A methionine opens the chain of the target, a bacterial plasmid stabilization protein, placing a flexible, hydrophobic side chain at the tip of its first strand. Here we alter an antibody Fv against this protein, comparing each candidate with the reference, the best design so far. All structures and outcomes are computed, and none is measured by experiment.

Target: MITLLAKAERDLRRIGPGPQRGRILAGLRDLDAGSDNLDTKALVGSAPWLRLRVGDYRVLYRDTDSAAGVVHVITRIVHRRELDRAVTTLPEG

Starting antibody: VH: EVQLLESGGGLVQPGGSLRLTCATSGFTSSGTVMSWVRQAPGKGLEWVSSYRQSSGSTYYADSVKGRFTISRDNSKSTLSLHMNSLRAEDSALYFCAKLDSGPKKNSFKASWGQGTLVTVSS VL: DIQMTQSPSTLSASVGDRVTITCRASQSVRTLLAWYQQKPGKAPKLLIYTARNLQSGVPSRFSGSGSGTEFTLTISSLQPDDFATYYCQHLSSFPPTFGQGTKVEIK

Folding the sequences together gives this model.
Amino acid sequence: MITLLAKAERDLRRIGPGPQRGRILAGLRDLDAGSDNLDTKALVGSAPWLRLRVGDYRVLYRDTDSAAGVVHVITRIVHRRELDRAVTTLPEG
Amino acid sequence: EVQLLESGGGLVQPGGSLRLTCATSGFTSSGTVMSWVRQAPGKGLEWVSSYRQSSGSTYYADSVKGRFTISRDNSKSTLSLHMNSLRAEDSALYFCAKLDSGPKKNSFKASWGQGTLVTVSS
Amino acid sequence: DIQMTQSPSTLSASVGDRVTITCRASQSVRTLLAWYQQKPGKAPKLLIYTARNLQSGVPSRFSGSGSGTEFTLTISSLQPDDFATYYCQHLSSFPPTFGQGTKVEIK
């Protein structure tokens, strides 16, 4: 299950309609389905945060429990050149 | 196609016990949560209990804690609700519900059985 | 515990009407909210998951919106098959409570 925080929703709108947003949405769907073929990685020094790679973009997220199962909480969707800056703004913990 | 089949409902006296069983077919993953939800006649839906497949953790509404026990038998694909110390306010149609992220894309599902009726009366 | 309050409790409408049902949470549930349809004598049927996502096989006249504490279910053009009771449920935490329901009946 996927939930996008307000910043992530704004990030998607900023990317705008097109092939890149289509690929990002497909990656989020694959993450929700628990696909084994995703390029996911823990962010070193920023536990519990993770990133999903989709082309030149990075989806920053963490996993939480809910009454419906594991929820992937998406906080940011940024271009790789913005990754280091975006990571400094992630909530602690 | 996922199908849920409840059984074990009936008429019991206050203080009595019943065991409800739900046959759960179809895909079950570590992300699955199975629940009992009840509906008293003419009333709304009330969550009763859940079982989390990933951890085996169990959860209960305050109104049933200490009296009801949920359990899962993965080898038989069944979910059970053992109900003890039954009260008149426990009278309801009891549904089994299953929330899945399935193995295919766009496969989030919420499946419900038909319900089994529990009547607690003198 | 998170309380879910639906409004209205009962709604009378005609075929073709646009129907809006609201659900308010006592604290944020993010987008972890589901909408169900229930007809008399039947099990609930999932319409919308995670506030906005239409379940497979559900007609496109149904839509959901909202996040945080306020959510809506909209039927753009009411059909005879849509006369039913509708429930919201949050899935943010345990207990995953339901709203009290909204009965949509023929005017």

Numbering runs sequentially along each chain, and antibody residues are marked heavy or light.

The first candidate pairs heavy F108L with light L91I, both in third complementarity-determining loops (CDR3). Neither old residue has known partners, because the starting antibody cannot be placed reliably. Modelled with the target, the variant is seemingly no different as a binder. These conservative hydrophobic swaps leave its position just as uncertain.

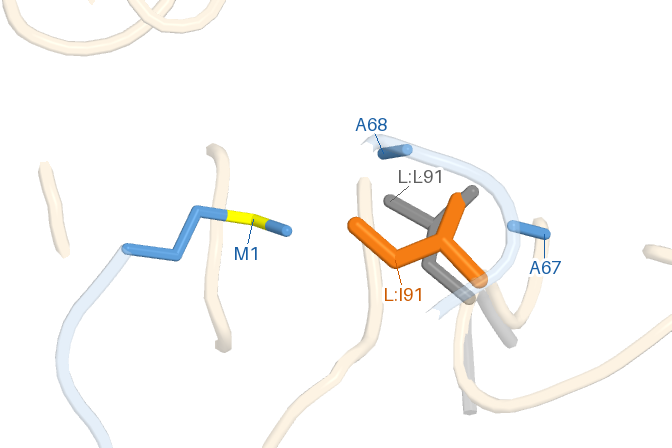
Light L91I near target Met1, Ala67 and Ala68, with the old side chain gray, the new one orange and target residues blue. These views use one predicted model apiece and draw its polar contacts as dashes; the discussion ignores those that don't recur across predictions.

Again from the unplaced start, we combine heavy G31R in CDR1, light N53M in CDR2 and light L91I. This variant is predicted to be a far stronger binder and becomes the reference. A defined complex appears: heavy Arg31 rests on target Val70, and light Met53 on target Ile2. Light Ile91 meets target Met1 and Ala68 and forms a backbone-to-backbone hydrogen bond with Ala67. Covering hydrophobic surface plausibly helps, though no single swap can take the credit.

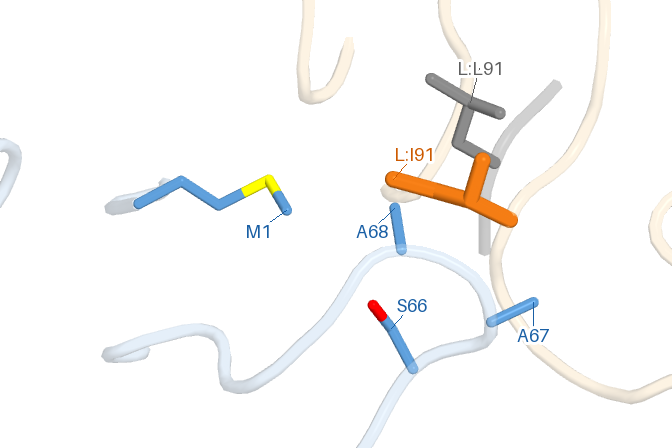
Light L91I beside target Met1, Ser66, Ala67 and Ala68.

Next come light I91T and F94Y, replacing that isoleucine and a CDR3 phenylalanine lying against target Ala67. With these applied, predicted binding should persist about unchanged, so the reference stays. Light Thr91 loses target Met1 but keeps Ala68 and the backbone bond, while light Tyr94 still covers Ala67. Preserving a branched side chain and an aromatic ring may explain the tolerance.

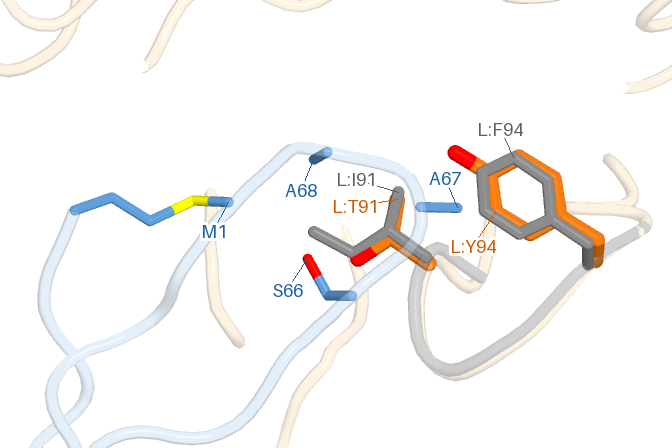
Light I91T and F94Y with target Met1, Ser66, Ala67 and Ala68.

Light R30N and R52W remove two arginines: the first, in CDR1, grazes target Thr64, and the second, in CDR2, forms a salt bridge with target Glu9. The modelled variant is seemingly a weaker binder. Light Asn30 reaches target Leu5, but light Trp52 only brushes Ile2, and light Thr50 loses its hold on that residue. Tryptophan cannot balance glutamate's charge, a likely part of the cost.

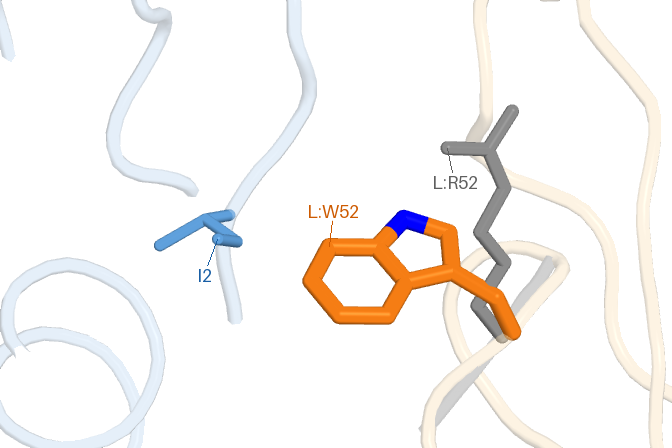
Light R52W near target Ile2, with the old binder laid onto the new pose.

Light R30Y, I91L and F94H change residues that skim target Thr64, contact Met1 and the Ala67–Ala68 loop, and cover Ala67, respectively. Built from the reference, this candidate is predicted to bind far more weakly. The antibody shifts. Light Tyr30 finds target Leu5 and Val73, and light Leu91 and His94 stay on the loop, but light Tyr49 loses target Met1 and its hydrogen bond to Asp32. The new contacts apparently fail to repay that displacement.

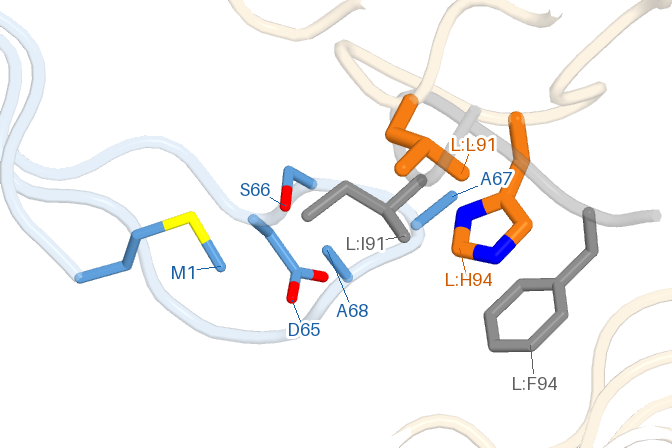
Light I91L and F94H with target Met1 and Asp65 through Ala68.

Heavy K105D reverses a CDR3 charge at the fringe of target Ser35 and Asn37, while light P96M replaces a CDR3 proline resting on target Ala67. With both applied, predicted binding should weaken sharply. No dependable complex remains. Proline may have held its loop in shape, or the new negative charge may be unwelcome near target Asp32.

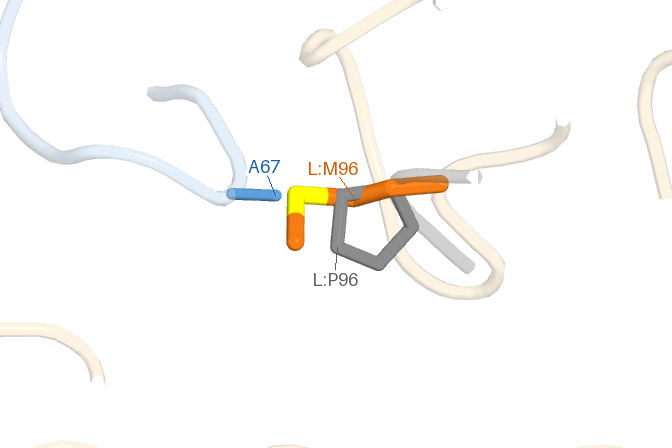
Light P96M beside target Ala67.

Heavy R31Y and light R30T replace the arginines on target Val70 and near Thr64. In the model, this variant appears to be a weaker binder. Heavy Tyr31 still meets Val70, and light Thr30 gains a hydrogen bond to target Thr3. However, the antibody moves and light Tyr49 slips off target Met1, suggesting that the overall fit outweighs an added bond.

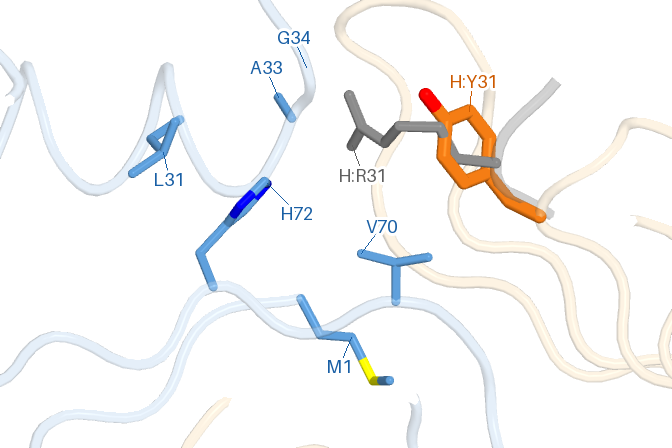
Heavy R31Y among target residues including Ala33, Val70 and His72.

Light L32Y enlarges a CDR1 leucine lying on target Val71, and light R52S shortens the partner of target Glu9. Against the reference, the candidate is a far weaker predicted binder. Its placement becomes uncertain. Serine cannot form the salt bridge and tyrosine may crowd the valine, so either swap could be responsible.

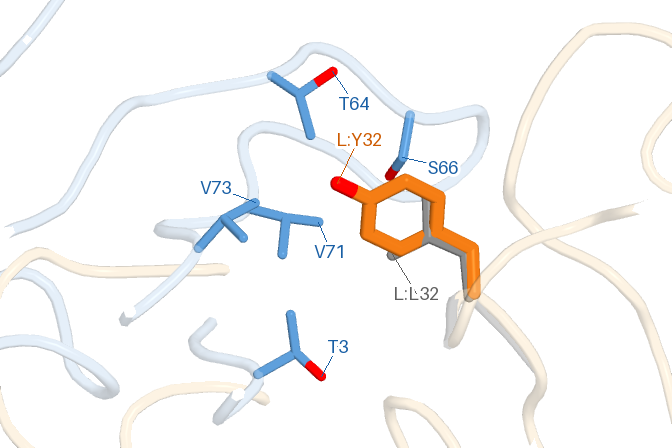
Light L32Y near target Thr3, Ser66 and Val71, with the variant laid onto the earlier design's pose.

Heavy S107R replaces a CDR3 serine just touching target Ala33. It comes with light Y49W, at the framework tyrosine that lies against target Met1 and Asp32 and hydrogen-bonds to the latter. Predicted binding should fall steeply, and the model finds no settled arrangement. Tryptophan lacks tyrosine's hydroxyl, and both new side chains may be too bulky.

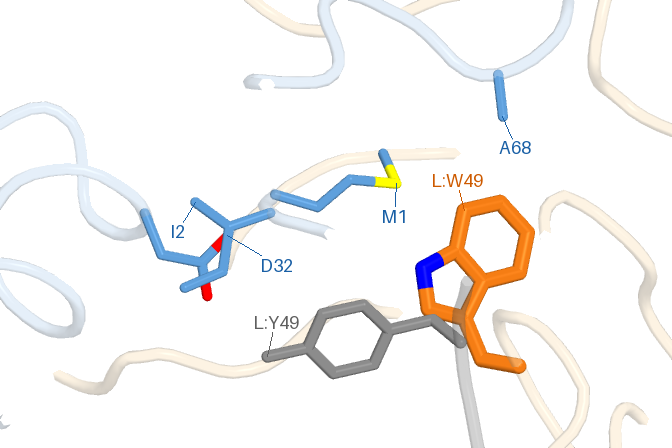
Light Y49W with target Met1, Ile2, Asp32 and Ala68.

Heavy S107M and light L32P revisit the serine near target Ala33 and the leucine on Val71. The modelled variant is seemingly a much weaker binder, with no trustworthy placement. Proline could distort the light CDR1 backbone, while methionine, like arginine, may need more room than serine's position offers.

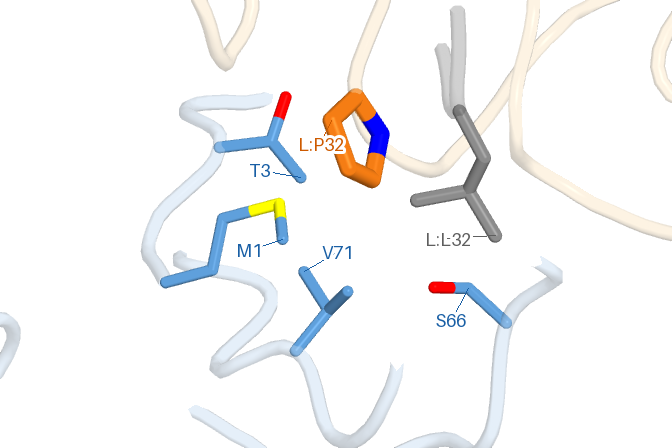
Light L32P with target Met1, Thr3, Ser66 and Val71.

Heavy R31H, light R30Y and light I91L alter the contacts at target Val70, Thr64, and Met1 with the alanine loop. This candidate is expected to bind far more weakly than the reference, and cannot be positioned reliably. Both light swaps also featured in an earlier large loss, which casts suspicion on them without separating their effects.

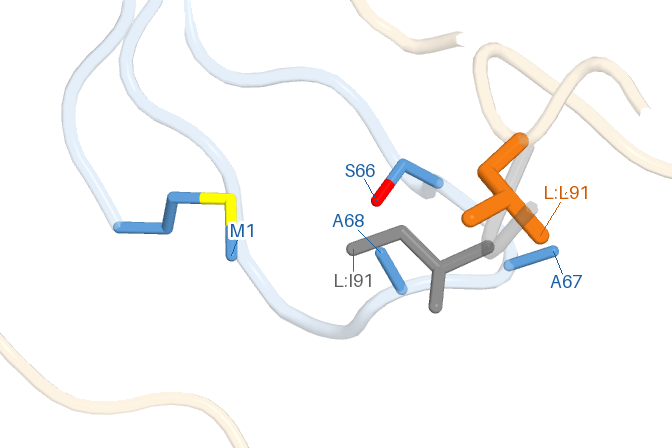
Light I91L near target Met1, Ser66, Ala67 and Ala68.

Heavy T32I changes a CDR1 residue with no steady partner, while light R30S and S93D change residues grazing target Thr64 and Ala67. With these applied, predicted binding should strengthen, making this the reference. Heavy Ile32 still has no steady partner, light Ser30 skims target Leu5, and light Asp93 remains at the edge of Ala67. Heavy Ser101 even loses a hydrogen bond to the target backbone at Ala33. The contacts do not explain the gain.

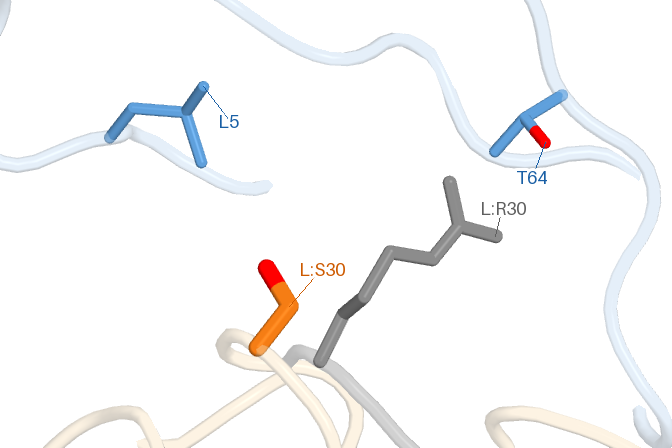
Light R30S near target Leu5 and Thr64.

Heavy F108N and A110G alter CDR3 residues that make no lasting target contact. Modelled in the complex, the variant is seemingly a stronger binder and becomes the reference. The new residues also stay clear of the target. Any benefit is presumably indirect, perhaps through the shape of the loop carrying heavy Lys109 between them.

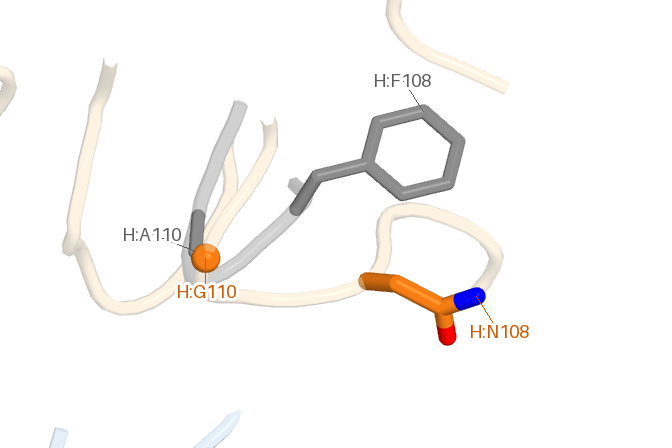
Heavy F108N and A110G, with no target residue close enough to draw.

Light I91M and S92N replace the isoleucine on target Met1 and the alanine loop, and a serine skirting target Asp65 through Ala67. This candidate is predicted to be weaker than the reference. Light Met91 keeps the backbone bond and Ala68 but loses Met1, and light Asn92 remains peripheral. Heavy Lys109 loses its contact with target Met1 and its salt bridge and hydrogen bond to Asp32, although heavy Pro103 gains contacts nearby. Since light Thr91 gave up Met1 without evident cost, the lysine's loss is the likelier explanation.

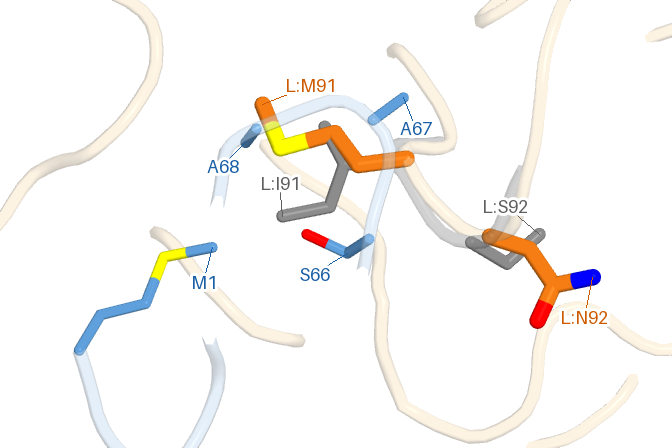
Light I91M and S92N with target Met1, Ser66, Ala67 and Ala68.

Heavy R31Q, light L32I and light R52K replace the partners of target Val70, Val71 and Glu9. With these applied, predicted binding should weaken greatly. Light Lys52 preserves the salt bridge, but heavy Gln31 loses steady contact and light Ile32 only grazes Val71 and its neighbors. Charge pairing apparently cannot compensate for poorer coverage of the valines.

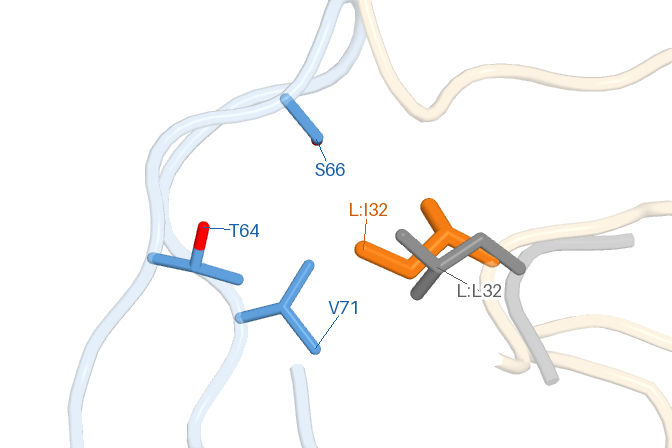
Light L32I near target Thr64, Ser66 and Val71.

The best design carries heavy G31R, T32I, F108N and A110G with light R30S, N53M, L91I and S93D. It forms a confidently modelled complex and is predicted to bind far better than the start.

Final antibody: VH: EVQLLESGGGLVQPGGSLRLTCATSGFTSSRIVMSWVRQAPGKGLEWVSSYRQSSGSTYYADSVKGRFTISRDNSKSTLSLHMNSLRAEDSALYFCAKLDSGPKKNSNKGSWGQGTLVTVSS VL: DIQMTQSPSTLSASVGDRVTITCRASQSVSTLLAWYQQKPGKAPKLLIYTARMLQSGVPSRFSGSGSGTEFTLTISSLQPDDFATYYCQHISDFPPTFGQGTKVEIK

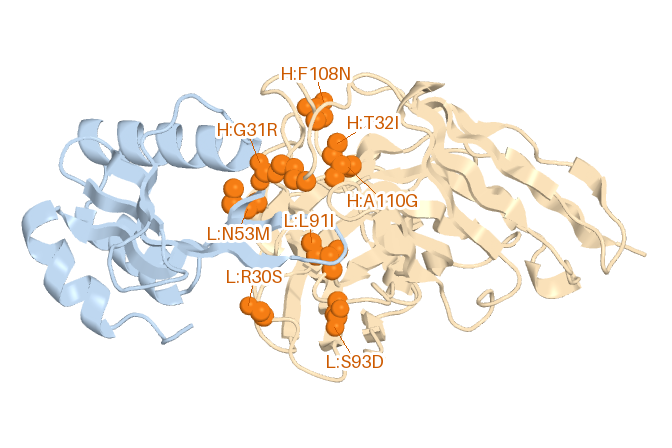
The final complex, with the target pale blue, the antibody pale orange and side chains that differ from the start as orange spheres.

The predictions favor hydrophobic cover for the target's first strand and alanine loop. Light Tyr49, Thr50 and Met53 cover Met1 and Ile2, while light Ile91, Phe94 and Pro96 join heavy Val33 and Leu99 around Ala67 and Ala68. At light 91 and 94, threonine and tyrosine are tolerated together. Target Val70 and Val71 appear best served by the long side chain of heavy Arg31 and by light Leu32.

Around this core, the models favor positive partners for the target's acids: light Arg52 for Glu9 and heavy Lys109 for Asp32, which also hydrogen-bonds to light Tyr49. A small serine suits light 30. They disfavor combinations that enlarge heavy 107 or light 49, replace light Leu32 or Pro96, or win edge contacts while pulling the antibody off Met1 and Asp32. Because every candidate combines swaps, these preferences for individual positions remain inferences.